The target was a bacterial protein-tyrosine phosphatase, with the sequence: MHRPNLLVICGKNKRRSRTAEYIFKNDHRFNIRSAGLSPQSNRKISEGDLNWADVTLVMENDHRSKIRKLYSHLDLPAIEVLDIPDEYEFMDEELIEILTAKINTLLEIHFNA

The starting nanobody, numbered sequentially along its chain rather than by an antibody scheme, was: DVQLVESGGGLVQAGGSLRLSCAASGFSVGDYLMYWGRQAPGKGREWVSDIEPGSGNTYYASSVKGRFTISRDNAKNTLYLQMNNLKPEDTALYYCVKVSNFLGPPIDKVWGQGTQVTVSS

All structures and effects on binding reported here came from computation, and none from experiment.

In the first trial, the replacement P53A was engineered into the starting design, which served as the initial reference, and was predicted to preserve binding. The proline, in CDR2, had only grazed target Y22 and K25, and alanine made no steady contact. Binder I107 gained a contact with target I96, without evident benefit. The proline ring therefore seemed to contribute little, and the reference was kept.

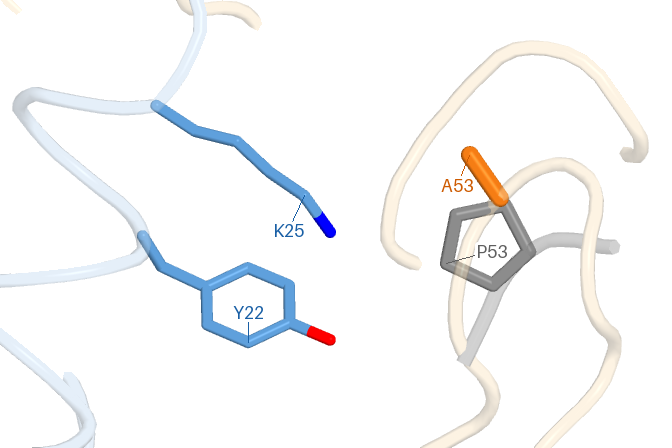
P53A beside target Y22 and K25, with the old side chain in gray, the new one in orange and target residues in blue. Dashes in these pictures mark polar contacts in a single prediction; the text goes by what most predictions agree on, which may be fewer bonds.

The binder carrying Y59R, F102I and P105A was expected to bind far less avidly than the reference. In CDR2, Y59 had rested against target R18 and N42, while in CDR3, P105 had lain on target F24 and T100 and F102 had only brushed target N26. The variant could not be placed reliably on the target. Repulsion between the new arginine and target R18, or lost packing at binder position 105, could have been responsible.

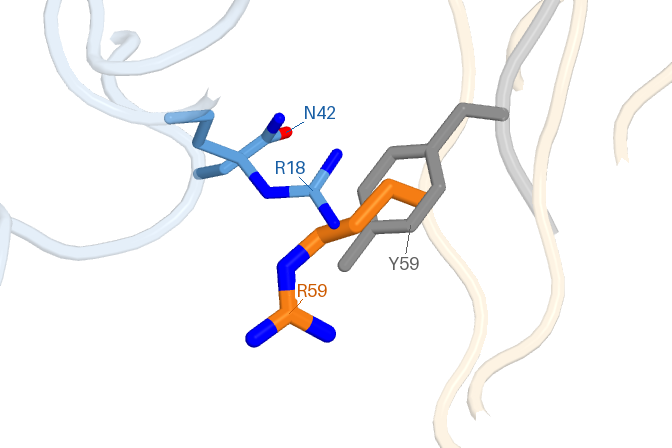
Y59R with target R18 and N42.

The main prediction for N101W, G104K and P105I, tried together in CDR3, was a greatly weakened interaction. Binder N101 had formed hydrogen bonds to target N26 and the backbone of target Y22, while binder G104 had skirted the surface next to the packed P105. No dependable complex emerged. Three larger side chains, with the loss of both a glycine and a proline, may have changed the shape of the loop.

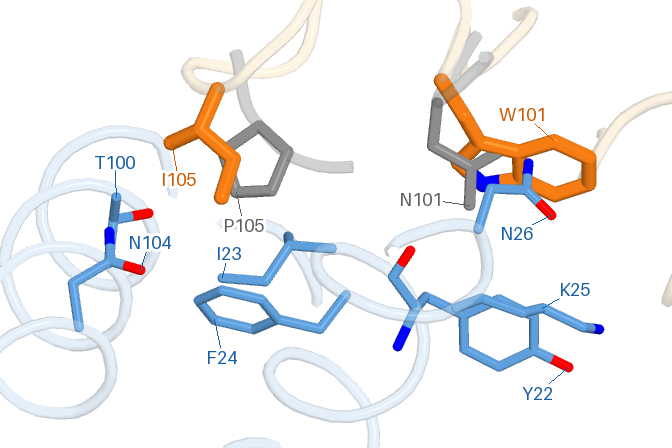
N101W and P105I with target residues Y22 to N26 and T100.

After P53W, the modelled interface was plausibly much less stable than that of the reference. The binding geometry was too uncertain to assign contacts to the tryptophan. Since alanine had been tolerated here, the likelier difficulty was fitting a large indole ring beside target Y22 and K25, rather than the loss of proline.

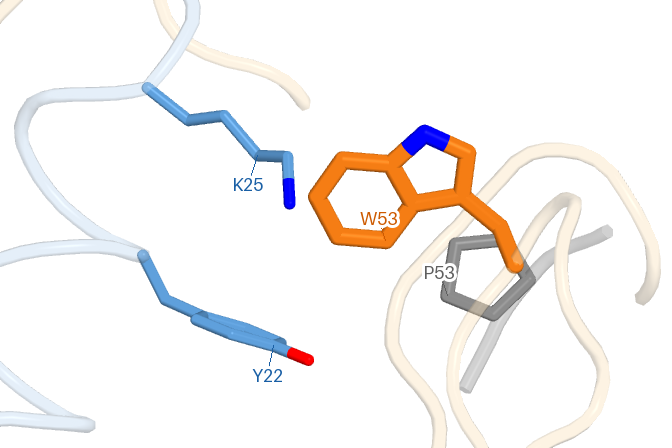
P53W with target Y22 and K25.

For the CDR3 combination of N101Q, P105E and K109V, predicted affinity was classed as severely compromised. Binder K109 had formed a salt bridge with target E93 and a hydrogen bond to the backbone of target M91, neither of which a valine side chain can supply. Glutamine lengthened the amide at position 101, and glutamate put a charge where proline had met target F24. Without a reliable structure, these possible costs could not be told apart.

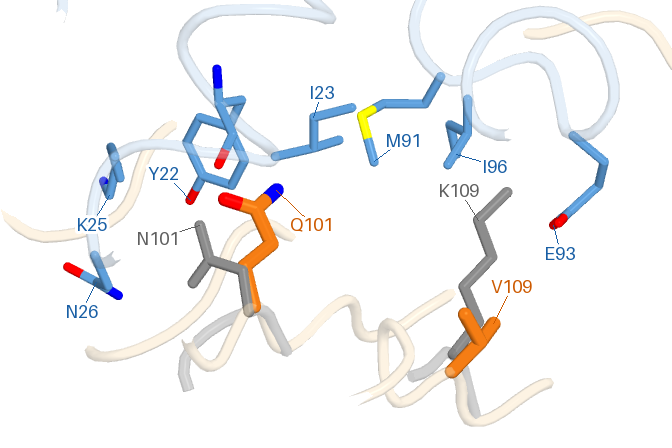
N101Q and K109V, laid onto the reference pose, with target Y22, N26, M91 and E93.

The computed affinity of the E52Y, P53V and F102S variant probably sank below that of the reference. Binder E52, in CDR2, had formed a salt bridge with target R18, whereas the other two residues had made only glancing contact. Losing that charge pair was one possible cause, but the variant had no well-defined placement and no replacement was tested alone.

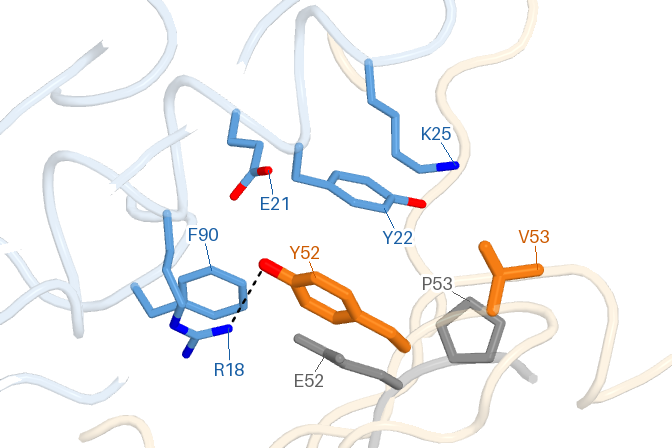
E52Y and P53V with target R18, E21, Y22, K25 and F90.

Introduced into the reference on its own, Y59E was predicted to loosen binding. A glutamate near target R18 might have offered a salt bridge, but no trustworthy complex was obtained to support one. Tyrosine had packed against target R18 and N42, which suggested that this CDR2 position was better served by an uncharged packing surface than by a complementary charge.

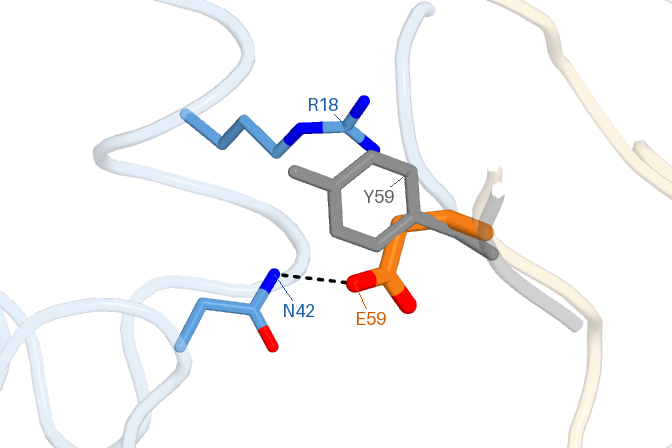
Y59E with target R18 and N42.

The binder with K109Q, in CDR3, was expected to bind more avidly than the reference. Glutamine gave up the salt bridge with target E93, but kept the hydrogen bond to the backbone of target M91 and also packed against that methionine. Elsewhere, binder Y35 met target M91, and binder N101 gained packing and a backbone hydrogen bond at target I23 while losing its side-chain bond to target N26. A like-charge approach between binder E46 and target E89 also disappeared. A closer fit around M91 apparently outweighed the lost ion pair, and this variant became the reference.

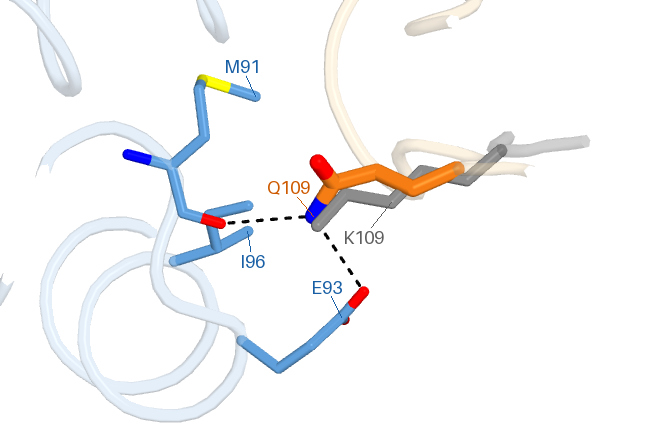
K109Q with target M91, E93 and I96.

The notable feature of Y59V was that it strengthened the predicted interaction. Valine maintained the packing against target R18 and N42 with a much smaller side chain. In the adjoining framework, binder W47 now lay against target K14, and the backbone of binder Y60 formed a hydrogen bond to the same lysine, although binder E52 lost its salt bridge with target R18. Removing the ring while retaining a nonpolar surface may have let the framework settle closer. Y59V was carried forward with K109Q.

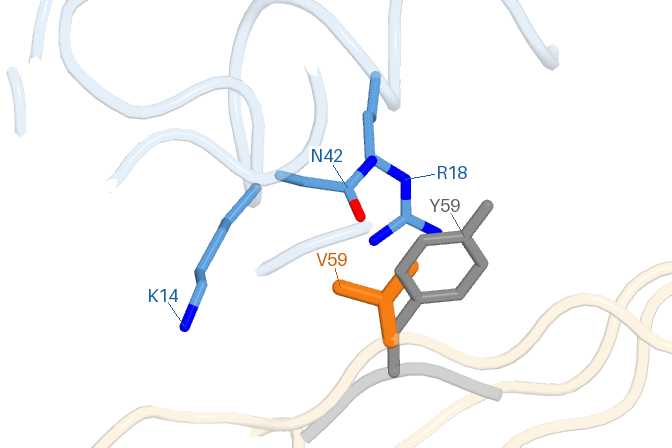
Y59V with target K14, R18 and N42.

With D50V in CDR2, the interface was predicted to be far less stable. Aspartate had packed against target F90 and supplied the only remaining salt bridge to target R18. The valine variant had no credible binding geometry. Because this was a single replacement, it pointed directly to the importance of D50, most plausibly as the charged partner of an arginine covered by the binder.

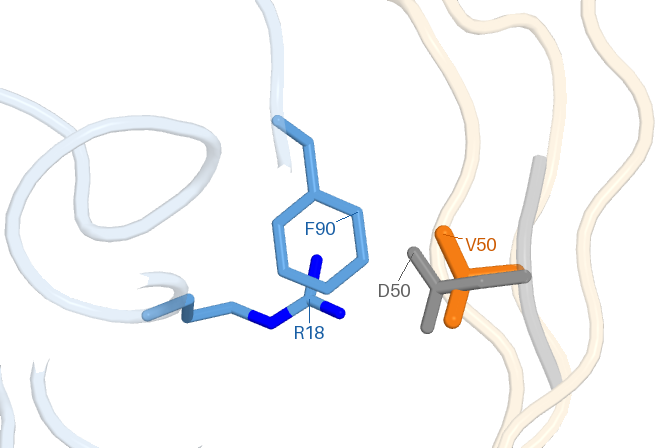
D50V, laid onto the reference pose, with target R18 and F90.

The predicted affinity of F102Q was classed as essentially unaltered. Phenylalanine and glutamine alike made only marginal contact with target N26, suggesting that this CDR3 side chain contributed little. Binder N101 recovered its side-chain hydrogen bond to N26 with no net gain, and the replacement was not retained.

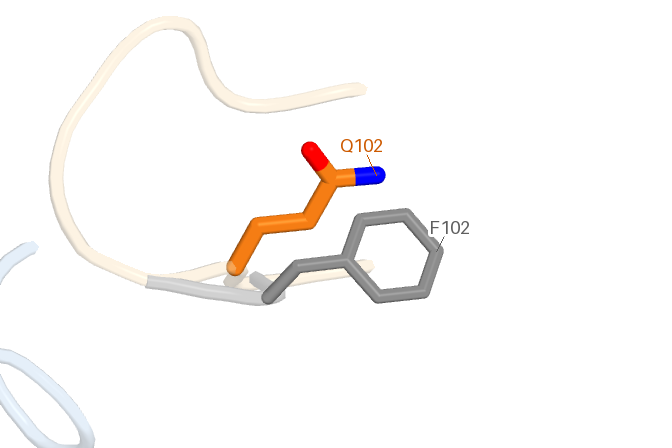
F102Q, with no target residue near enough to be drawn.

With L33M, Y35L and F102N, modelled affinity probably fell far below that of the reference. In CDR1, L33 had nestled against target Y22 and F90, and Y35 against target M91. The new contacts could not be established. Given the tolerance of position 102 for glutamine, suspicion fell mainly on the two CDR1 replacements, which remained hydrophobic but changed shape.

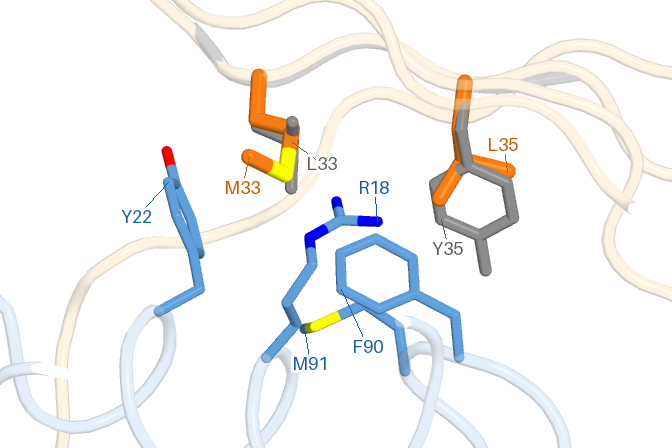
L33M and Y35L, laid onto the reference pose, with target R18, Y22, F90 and M91.

Engineered together into the reference, Y32H, Y35F and V99I loosened predicted binding. Binder position 32 had no steady contact before or after, and I99, in CDR3, packed against target M91 as valine had. However, binder F35, lacking the tyrosine hydroxyl, scarcely reached M91, and binder Q109 lost its packing there too. Even conservative replacements thus appeared able to disturb the fit around this methionine, although none could be blamed individually.

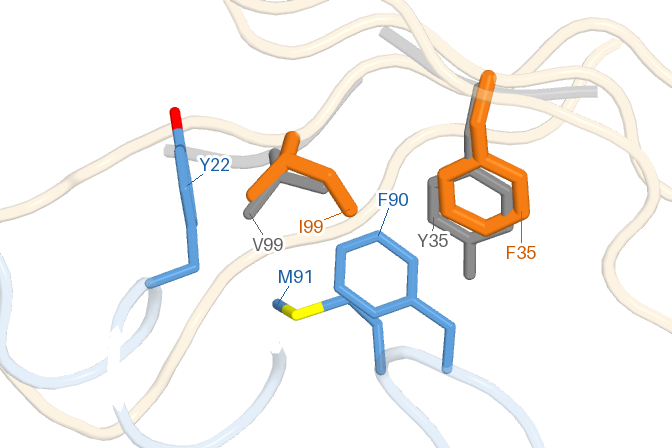
V99I and Y35F with target Y22, F90 and M91.

A binder bearing L33M, Y35W and N101I was expected to bind much less avidly than the reference. Isoleucine could not reproduce the hydrogen bonds from the binder N101 side chain to the backbone of target Y22 and I23. The CDR1 replacements also altered the surface facing target Y22, F90 and M91. Lost polar anchoring and crowding were both reasonable explanations, but the complex was too uncertain to distinguish them.

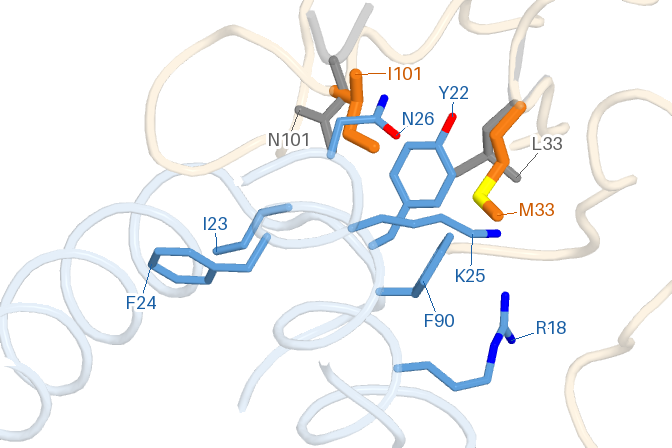
N101I and L33M, laid onto the reference pose, with target Y22, I23, N26 and F90.

The central result for Q109L was a large weakening of the computed interaction. Glutamine had both packed against target M91 and hydrogen-bonded to its backbone, whereas leucine only skimmed target M91 and E93. The two side chains are similar in size, so the difference probably lay in the polar tip. Lysine had made the same bond, consistent with a need for a hydrogen-bond donor at this position.

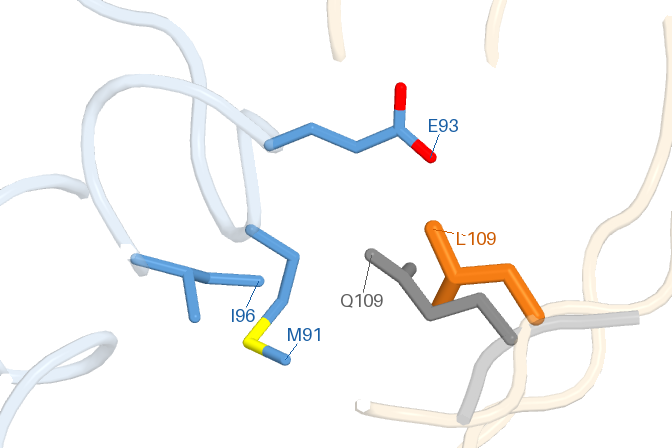
Q109L with target M91, E93 and I96.

After S28T, P53E and D108E, the modelled interface was plausibly more stable. Binder P53 had no steady contact in the reference, but glutamate in its place formed a salt bridge with target K25. Position 28 in CDR1 and position 108 in CDR3 made no lasting contact in either form. The new charge pair was therefore the most likely source of the gain, although it was not tested alone. All three replacements entered the reference.

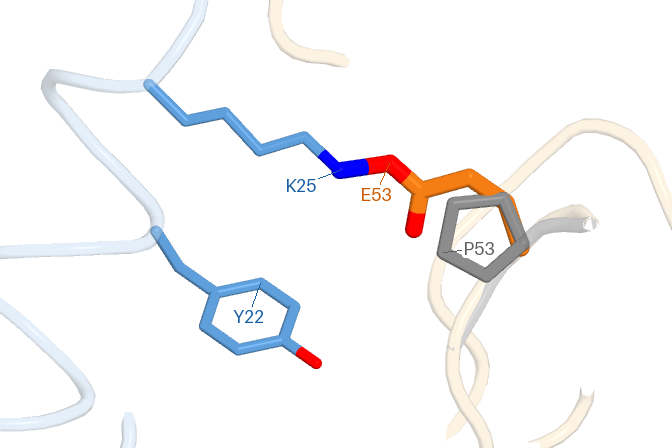
P53E with target Y22 and K25.

For L33W, predicted affinity was classed as heavily compromised. Leucine had fitted against the two aromatic residues Y22 and F90 of the target, and the tryptophan variant could not be positioned with confidence. The space available to this CDR1 side chain was probably too restricted for an indole, despite its suitable hydrophobicity.

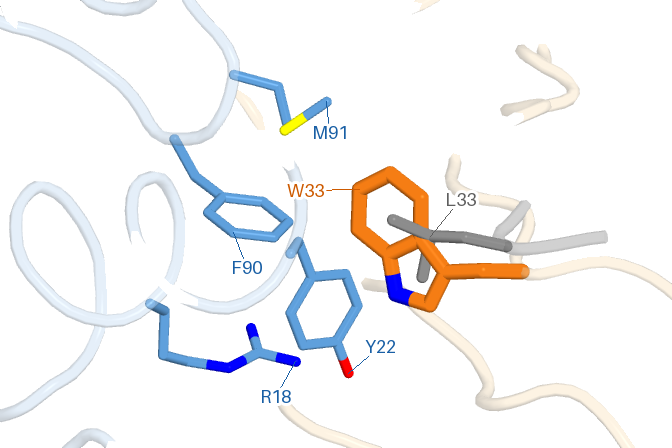
L33W with target R18, Y22, F90 and M91.

The computed affinity of the E53I, N101Q and Q109A variant probably dropped far below that of the reference. Binder I53 exchanged the salt bridge with target K25 for packing and a main-chain hydrogen bond to target Y22. Binder Q101 lost the hydrogen bonds that asparagine had made and merely grazed target N26, while binder A109 had no steady contact. Binder V99 and P105 also parted from target M91 and F24, respectively. New contacts from binder L33 to target M91, and from binder E52 to target R18 and N42, apparently could not make up for these losses.

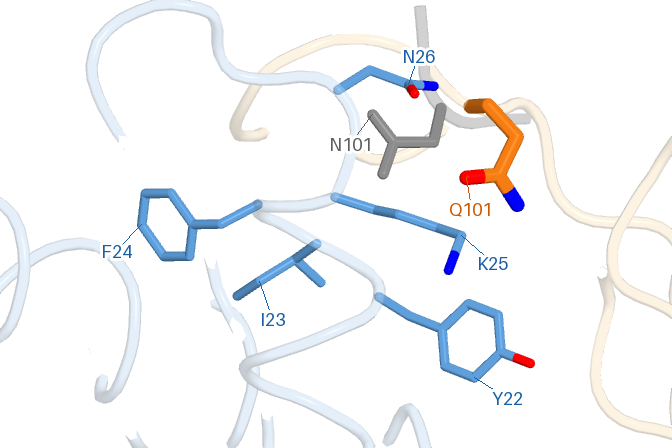
N101Q with target residues Y22 to N26.

Built into the reference, L33F, D50M and L103T were predicted to loosen binding greatly. Methionine removed the charge that had paired with target R18, and phenylalanine added bulk where leucine had met target Y22 and F90. Binder L103, in CDR3, had only brushed target N26 and D27. No reliable complex was obtained, but the single replacements at positions 33 and 50 made either site a plausible cause. The reference was kept.

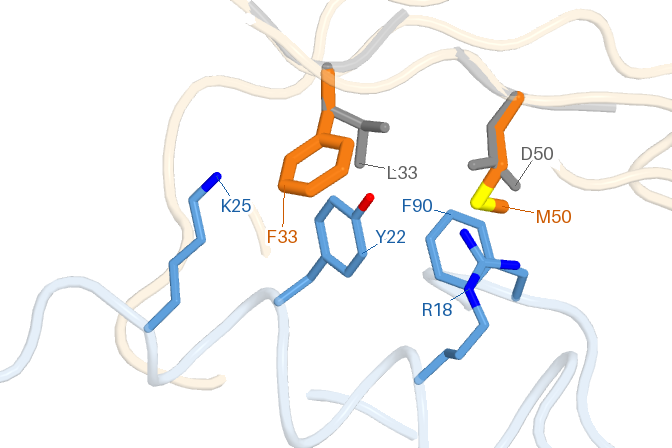
D50M and L33F, laid onto the reference pose, with target R18, Y22, K25 and F90.

The best design overall carried S28T, P53E, Y59V, D108E and K109Q. It had a confidently modelled interface and was predicted to bind far better than the starting nanobody. Its sequence was: DVQLVESGGGLVQAGGSLRLSCAASGFTVGDYLMYWGRQAPGKGREWVSDIEEGSGNTVYASSVKGRFTISRDNAKNTLYLQMNNLKPEDTALYYCVKVSNFLGPPIEQVWGQGTQVTVSS

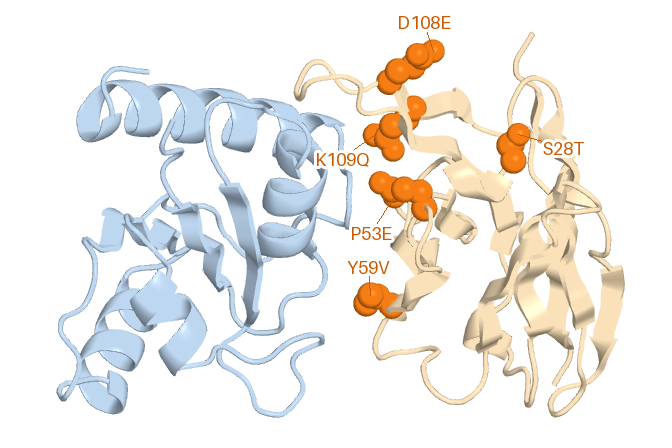
The whole final complex, with the target in pale blue, the binder in pale orange and side chains that differ from the start as orange spheres.

Taken together, the predictions favored a closely fitted hydrophobic surface over target Y22, F90 and M91, supplied by binder L33, Y35, W47 and V99, with binder P105 and I107 extending the packing toward target I23 and F24. They also favored amides directed at the target backbone, from binder Q109 to target M91 and from binder N101 to target Y22 and I23, although N101 was only ever replaced in combination. The preferred design met target R18 with an aspartate at binder position 50 and, on less direct evidence, benefited from a glutamate at position 53 facing target K25. At position 59, a compact nonpolar side chain was preferred, accompanied by framework contacts with target K14.

The predictions argued against tryptophan at binder positions 33 and 53, a charge at 59, and nonpolar substitutes for D50 or Q109, and they suggested caution in reshaping the residues around target M91. Position 102 was indifferent to the one replacement tested there alone. Salt bridges were not equally valuable, since those from binder K109 and E52 were lost as predicted binding improved. What the modelled target rewarded was side chains of the right size, with charges and hydrogen-bond donors at a few specific sites.